# An antibody interface on ribosomal protein uS11

The surface this antibody covered on uS11, a bacterial small ribosomal subunit protein, was made of two helices, the loops that follow them and a short stretch of strand. Small residues such as alanine and glycine lay among charged side chains. The binder was an antibody Fv, and a script chose its substitutions, making each trial on the best design so far, the baseline. Every structure and outcome here was computed, and none has been confirmed by experiment.

Target sequence: MPPKAKKTSGSKKVKRNVPEANVYVIASYNNTLMTLTEPNGNVIAQASAGSCGFKGSRKSTPYAATVTAEKLMAKGAAYDVKKVKIFIKGVGTGREQAVRGLQAAGLELDAIFDITPAPHNGCRKKKRRRV

Starting design: VH: DVQLQESGPSLVKPSQTLSLTCSVTGDSNGLNARSWIRKFPGNRLEYMGYVDYSGYAEYNPSLKSRISITRDTSKNQYYLDLNSVTTEDTATYYCANNSFIYWGQGTLVTVSA VL: DIVLTQSPATLSVTPGNSVSLSCRASQSISNFLHWYQQKSHESPRLLIKYASYLESGIPSRFSGSGSGTDFTLSINSVETEDFGMYFCQQRIQQPWTFGGGTKLEIK

Co-folded model of the target and the binder:
Amino acid sequence: MPPKAKKTSGSKKVKRNVPEANVYVIASYNNTLMTLTEPNGNVIAQASAGSCGFKGSRKSTPYAATVTAEKLMAKGAAYDVKKVKIFIKGVGTGREQAVRGLQAAGLELDAIFDITPAPHNGCRKKKRRRV
Amino acid sequence: DVQLQESGPSLVKPSQTLSLTCSVTGDSNGLNARSWIRKFPGNRLEYMGYVDYSGYAEYNPSLKSRISITRDTSKNQYYLDLNSVTTEDTATYYCANNSFIYWGQGTLVTVSA
Amino acid sequence: DIVLTQSPATLSVTPGNSVSLSCRASQSISNFLHWYQQKSHESPRLLIKYASYLESGIPSRFSGSGSGTDFTLSINSVETEDFGMYFCQQRIQQPWTFGGGTKLEIK
């Protein structure tokens, strides 16, 4: 249970309204990590399939993604989030499962961005970078 | 501002297919899942299922092989088909987003011979 | 399926008095319980999310409490606009389910 000092005082349900927020998803073979942030990048809440009690390969299942998304939204409930942009990094079906889980948790989506890095080839390029 | 509106026939005969349309405005991106819910006489609500932005659908097991929920992204419309209806399917049918914040007005469908 | 049992089925109250409505789950659902109001000829309206968080635009006389299996919706100093049906809902496990409802009516 990573965050326990995140709530300021907890009991008064003090809110900062963040009706439009961002969700960053890292979907790996071993886990799904979701981070809810304000548009400026400040973290509101975080959840992972591991922190929700899933083990091994079950951490990347559609059900695990749904439970993780529900936990994330429960942790962020005091911020009255209505709509999100999703920034997702991950491989193959893990990405689809994560987005499906967020939708099953009832999030309204504004946009979905794939931020998976291009295959890193170290220094050589293949190259040319950028320019 | 998202707005949802149900449309379709108000009377359906037993054994036929009930077909309804949910039209959505104020949400032009096509990325959101939509649910169908029904309210029976006597005020019992039943979640029926949803379809997501990719066309993947998930249904209440109680409706199993009778239900189909689909979408047309270009029209921003979502469809409910319920096969082999009986009088027990008489209800007010709603579409909603999956957070259940935005609901349509509902449409009453009566199943009667 | 997770069964949500609401009680009482009907609650009569004089405006100005306070009431509490109960929702009991057939198994633990943590705080994943939501409350809706539905007035005659209207669609349901979300009041409380995650057991205790008031939805924006909902009057502060509404509050929610509970976790696990026992949940309460409280209305402090009921107003005439509050009469109608109240439903609880869980979405932690498919199929998503609603309680049977409580009708709040004028005494």

Numbering is sequential along each chain and follows no antibody scheme. Binder residues are labelled VH or VL, and all others belong to the target.

## The VH loops around Gln103

In trial 1, VH Y56F/N98V seemed to leave predicted affinity about intact. VH Phe56, in CDR-H2, rested against Arg100 as the tyrosine had, suggesting that the hydroxyl was dispensable. In CDR-H3, VH Asn98 had formed a hydrogen bond to the backbone of Gln103. Valine gave up that bond and settled against Ala104 and Gly106, where its compact, nonpolar side chain may have made up the difference. Neither substitution was kept.

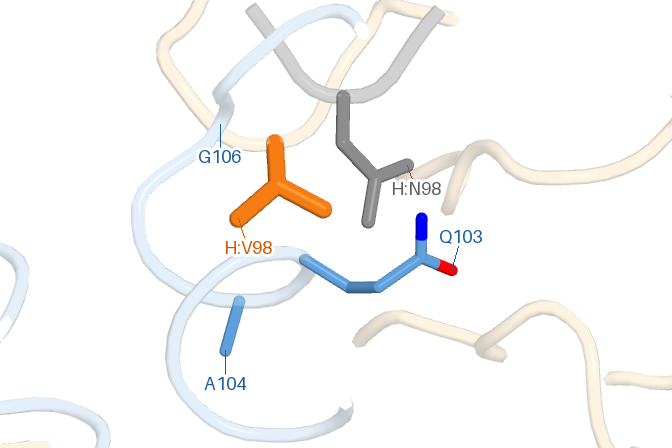
VH N98V, with the old side chain in gray, the new one in orange, and target Gln103, Ala104 and Gly106 in blue. These views use one predicted model apiece and draw its polar contacts as dashes; the text counts only contacts that most of the models share.

The binder bearing VH N98K/VL S52T, in trial 2, was predicted to engage the target far less tightly than the baseline. VL position 52 made no lasting contact as either serine or threonine. VH Lys98 lay against Ala104 and Gly106 and bonded to the backbone of Ala104 instead of Gln103. Meanwhile, VH Asn32 lost its hydrogen bond to Glu108, and VH Ala33 and VH Ser99 lost their packing. The long lysine may have crowded its neighbours, although it was not tried alone.

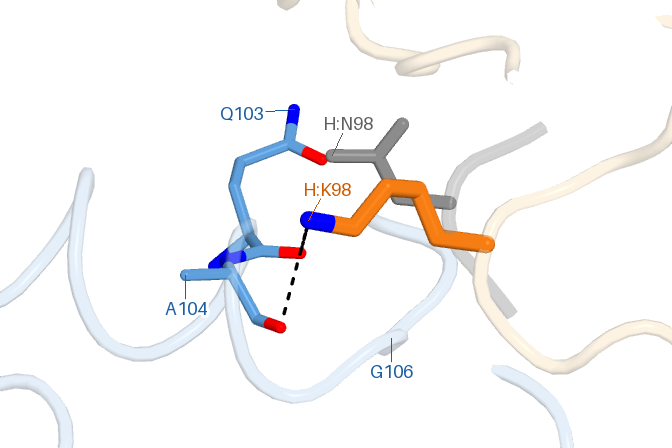
VH N98K beside target Gln103, Ala104 and Gly106.

The computed verdict on trial 3, VH A33T, was that it seemed to hurt binding. The CDR-H1 alanine had nestled against Gln103, and threonine hydrogen-bonded to that residue instead. Across the interface, however, Glu70 lost both its hydrogen bond with VL Tyr50 and its salt bridge with VL Arg91. Making room for the branched side chain may have shifted the binder, gaining a local bond at the expense of distant ones.

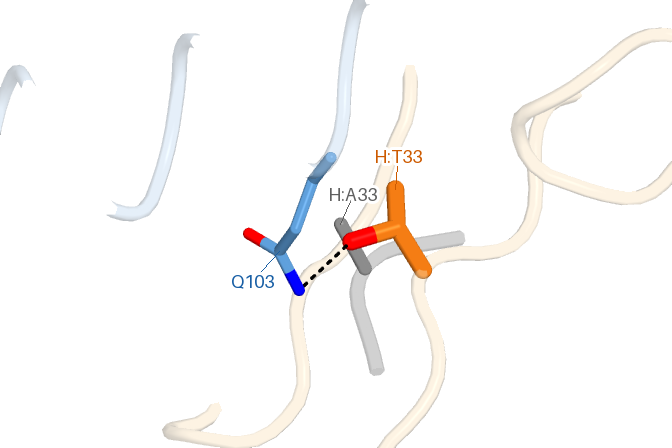
VH A33T next to target Gln103.

If VH L31R from trial 4 were tested, it would be expected to come out ahead of the baseline. The CDR-H1 leucine had touched Ala111 and bonded to Gln103 through its own backbone, whereas arginine only grazed Gln103, Leu109 and Ile112. Elsewhere, VH Asn98 moved its hydrogen bond to the backbone of Ala104, and VL Arg91 gained one there. These contacts did not clearly explain the gain, though a positive charge might suit the neighbourhood of Glu108 and Asp110. This design became the baseline.

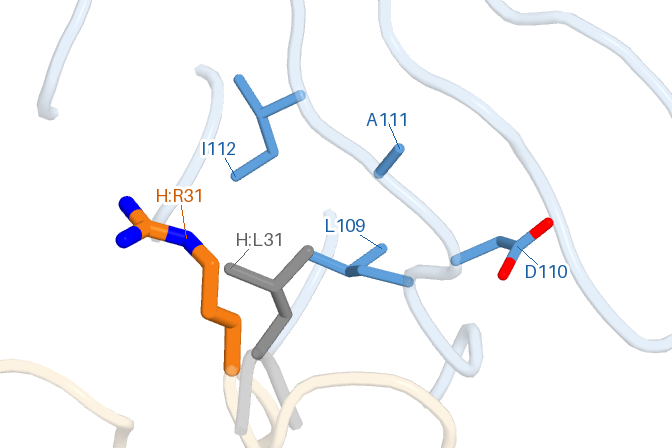
VH L31R with target Leu109, Asp110, Ala111 and Ile112.

## The VL loops and CDR-H1

Carrying VL Q94M, the binder in trial 5 was modelled as attaching about as firmly as the baseline. Neither glutamine nor methionine held a steady contact from this CDR-L3 position, so exchanging a polar amide for a greasier side chain probably changed little for the target. The glutamine stayed.

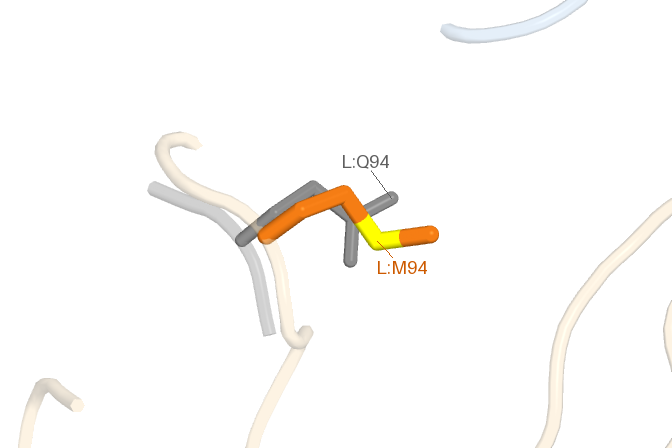
VL Q94M, with no target residue near enough to be drawn.

In trial 6, VH S28T/R31K appeared to leave computed affinity much as it was. VH Ser28 had only brushed Leu109 and Asp110, while threonine formed a hydrogen bond to Asp110. VH Lys31 kept the positive charge and made glancing contact with Gln103. Both substitutions preserved the character of the side chain, which may be why the pair was tolerated. The added bond brought no net advantage, and the baseline stood.

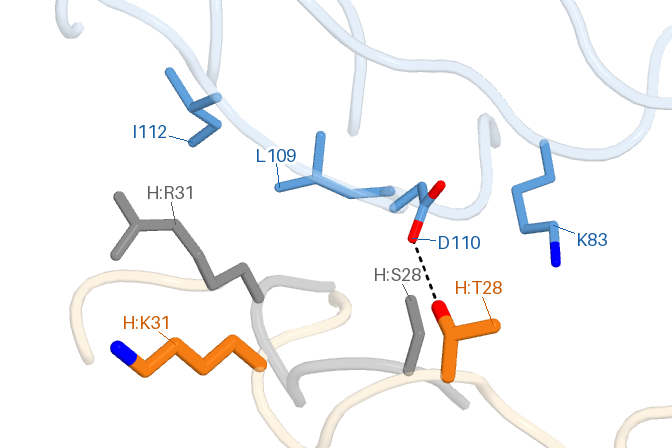
VH S28T/R31K with target Lys83, Leu109, Asp110 and Ile112.

The binder bearing VH R31L/VL Y53Q, in trial 7, was predicted to hold the target less tightly than the baseline. The restored leucine recovered its backbone bond to Gln103 and lay against Leu109 and Ala111. In CDR-L2, the broad ring of VL Tyr53 had covered Lys13, Ala77 and Ala78, but glutamine reached only Ala77. Undoing trial 4 could account for the decline by itself, so the cost of losing the ring remained uncertain.

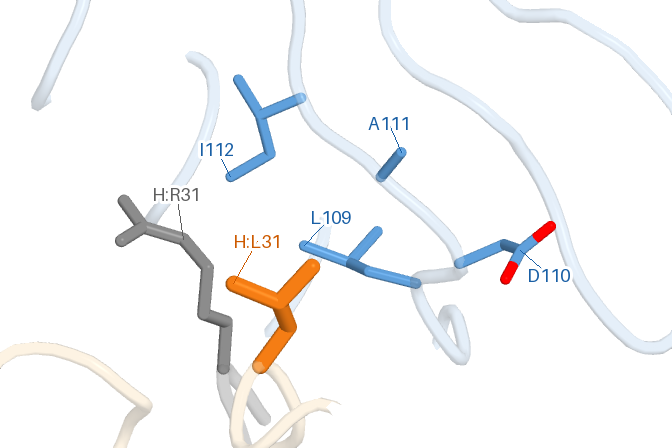
VH R31L with target Leu109, Asp110, Ala111 and Ile112.

## The Arg100 helix and the CDR-L2 flank

For trial 8, VH Y53R/S54D, the prediction was that the pair helped binding. In CDR-H2, VH Arg53 kept the tyrosine's backbone hydrogen bond and packing with Gln103, and it also reached Ile112. Arginine can do this because its charged tip sits on a long hydrocarbon stem. VH Ser54 had hydrogen-bonded to Arg100, yet aspartate found no stable partner despite its complementary charge. Farther away, VL Ile92 gained contact with Glu70 and VL Trp96 with Ala104. Neither substitution could be credited separately, and both joined VH Arg31 in the new baseline.

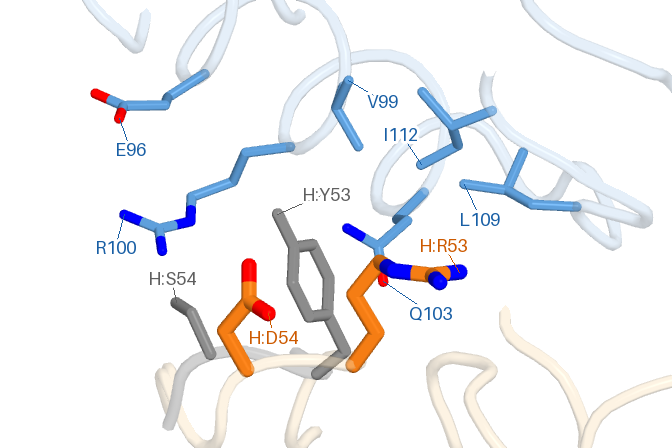
VH Y53R/S54D among target Glu96, Val99, Arg100, Gln103, Leu109 and Ile112.

Put to a test, VH N98D from trial 9 would be expected to fall far behind the baseline. The asparagine had bonded to the backbone of Gln103, but the variant could not be placed reliably on the target, leaving its contacts unknown. Aspartate is nearly the same size as asparagine, and valine had managed without the bond, so charge was the likelier cause. A carboxylate would sit poorly among the backbone carbonyls at the end of a helix, especially with Glu108 nearby.

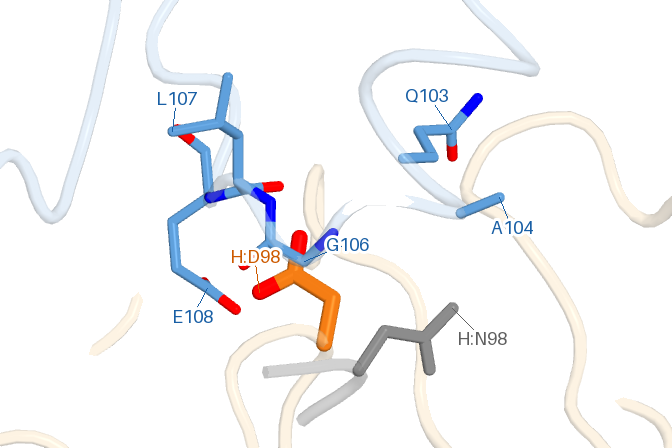
VH N98D, with the variant laid onto the earlier design's pose, near target Gln103, Ala104, Gly106, Leu107 and Glu108.

With VH D52N, the binder in trial 10 was expected to attach less firmly. VH Asp52 had formed a salt bridge with Arg100 and leaned on Gln103, while the neutral asparagine barely reached either. Hydrogen bonds from VH Ser28 to Asp110 and from VH Asn29 to Leu109 also disappeared. Since the shape hardly changed, the negative charge was probably what this CDR-H2 position needed.

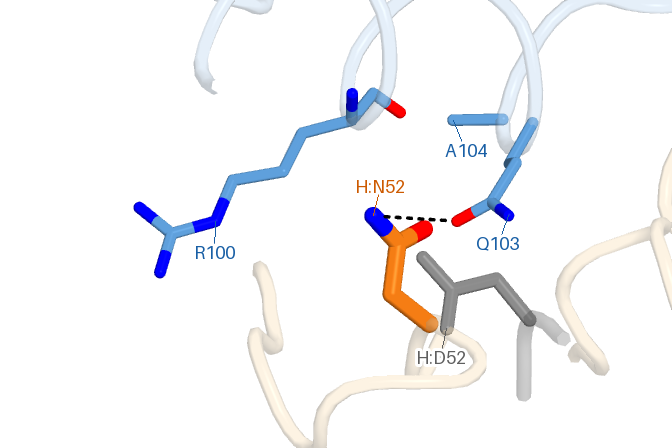
VH D52N beside target Arg100, Gln103 and Ala104.

In trial 11, VL S52W seemed to leave modelled affinity roughly unchanged. The CDR-L2 serine had skimmed Lys12, and tryptophan made no consistent contact. A large aromatic ring presumably offered little with no surface to lie against, and it was not carried forward.

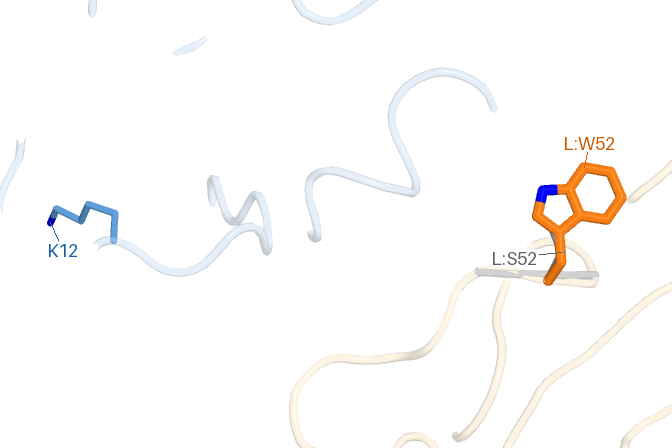
VL S52W near target Lys12.

The binder bearing VH A33S/N98L, in trial 12, was computed to engage the target much less tightly than the baseline. VH position 33 touched Gln103 only lightly before and after. VH Leu98 traded the bond to the Gln103 backbone for packing against Ala104, while VL Arg91 lost its bond to the Ala105 backbone and VL Ile92 left Glu70. Leucine may have been too bulky where valine had fitted, but the serine could have shared the blame.

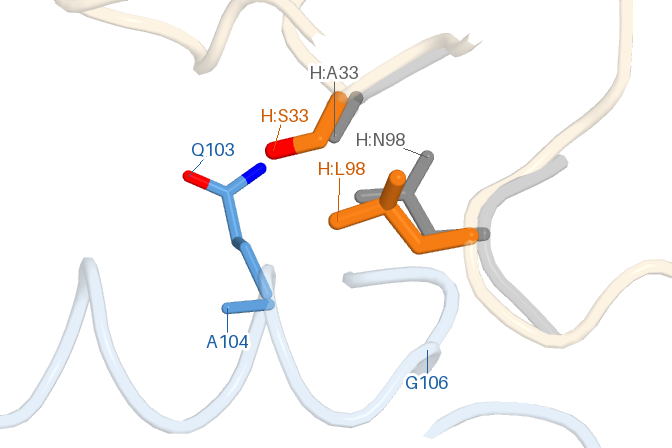
VH A33S/N98L with target Gln103, Ala104 and Gly106.

## CDR-H1, CDR-H2 and the Asp110 loop

The computed reading of trial 13, VH D27N/Y50L, was that it hurt binding badly. VH Asp27 had sat near the similarly charged Glu108, and asparagine removed that apparent repulsion while just brushing Lys83. VH Tyr50 had grazed Ala104, a contact leucine did not maintain. Both VH Ser28 and VH Asn29 lost hydrogen bonds to Asp110. Either original residue might have supported the shape of the binding loops, but the pair could not show which.

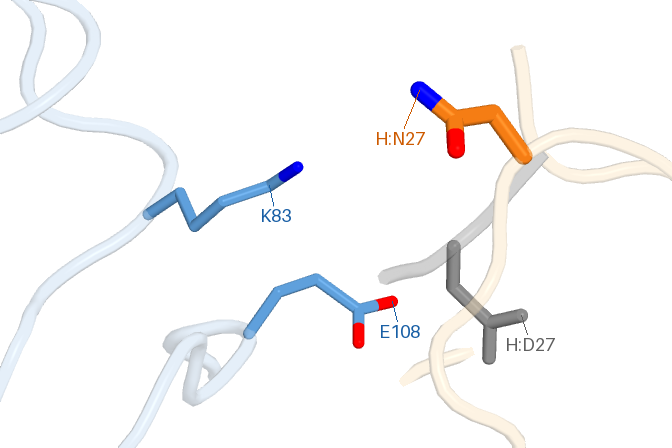
VH D27N with target Lys83 and Glu108.

If tested, VH S28K/D52E from trial 14 would be predicted to finish far behind the baseline. VH Lys28 lost the serine's hydrogen bond to Asp110 and formed no salt bridge in its place. VH Glu52 retained the bridge to Arg100 and the contact with Gln103, although VH Ile101 came away from Lys82. The charges looked suitable at both sites, so the extra length of one or both side chains may have spoiled the fit.

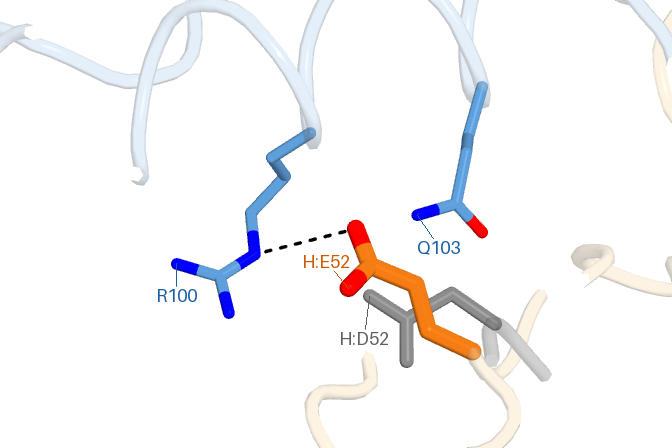
VH D52E beside target Arg100 and Gln103.

Carrying VH N29I, the binder in trial 15 was predicted to attach less firmly. VH Asn29 had hydrogen-bonded to the backbones of Leu109 and Asp110. Isoleucine has no polar side-chain group to do that, and it made no steady contact. The bond from VH Ser28 to Asp110 and the salt bridge from VH Arg34 to Glu108 went too, suggesting that the asparagine had helped hold CDR-H1 against this loop.

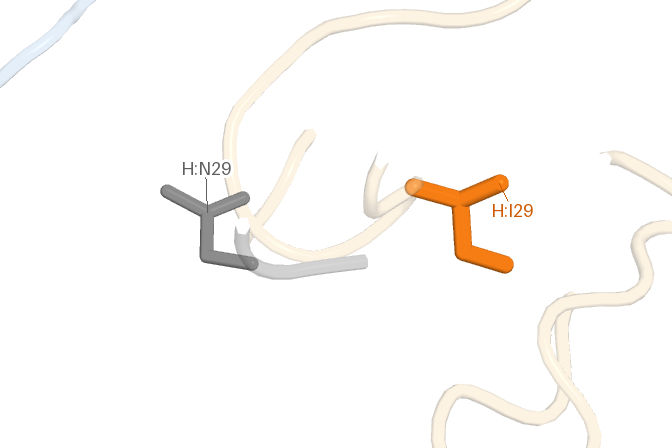
VH N29I, with the old binder laid onto the new pose and no target residue near enough to be drawn.

## The whole interface

The best design overall came from trial 8 and carried VH L31R/Y53R/S54D, with VL unchanged. Its predicted binding was far better than that of the starting design, and its interface was modelled with confidence.

Final design: VH: DVQLQESGPSLVKPSQTLSLTCSVTGDSNGRNARSWIRKFPGNRLEYMGYVDRDGYAEYNPSLKSRISITRDTSKNQYYLDLNSVTTEDTATYYCANNSFIYWGQGTLVTVSA VL: DIVLTQSPATLSVTPGNSVSLSCRASQSISNFLHWYQQKSHESPRLLIKYASYLESGIPSRFSGSGSGTDFTLSINSVETEDFGMYFCQQRIQQPWTFGGGTKLEIK

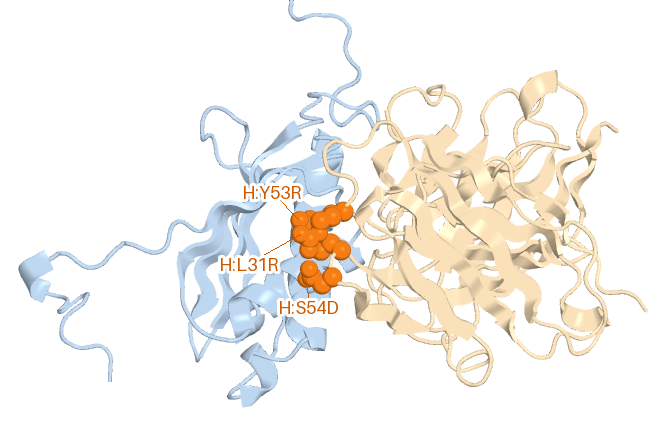
The final complex, with the target in pale blue, the binder in pale orange and the side chains that differ from the start as orange spheres.

The predictions favored short polar side chains at the main VH contacts: aspartate at VH 52 for Arg100, asparagine at VH 29 for the backbone of Leu109 and Asp110, and serine or threonine at VH 28 for Asp110. VH 98 appeared to need something compact and uncharged, either asparagine or valine. The gains came from arginine at VH 31 and from VH Arg53 and VH Asp54 together.

Other contacts persisted without being tested individually. VH Arg34 paired with Glu108, VL Arg91 with Glu70, VL Lys49 with Asp80 and VL Glu55 with Lys82. The rings of VL Phe32, VL Tyr50 and VL Tyr53 covered the alanine-rich helix running from Glu70 to Ala78.

The predictions argued against a negative charge at VH 98, loss of the charge at VH 52, threonine at VH 33 and a nonpolar replacement at VH 29. Paired substitutions also cast doubt on long side chains at VH 98, and disfavored VH D27N/Y50L and VH S28K/D52E. Substitutions at VL 52 and VL 94 offered no gain. On this surface, the favored side chains suited the local chemistry while letting the surrounding loops keep their hold on the target.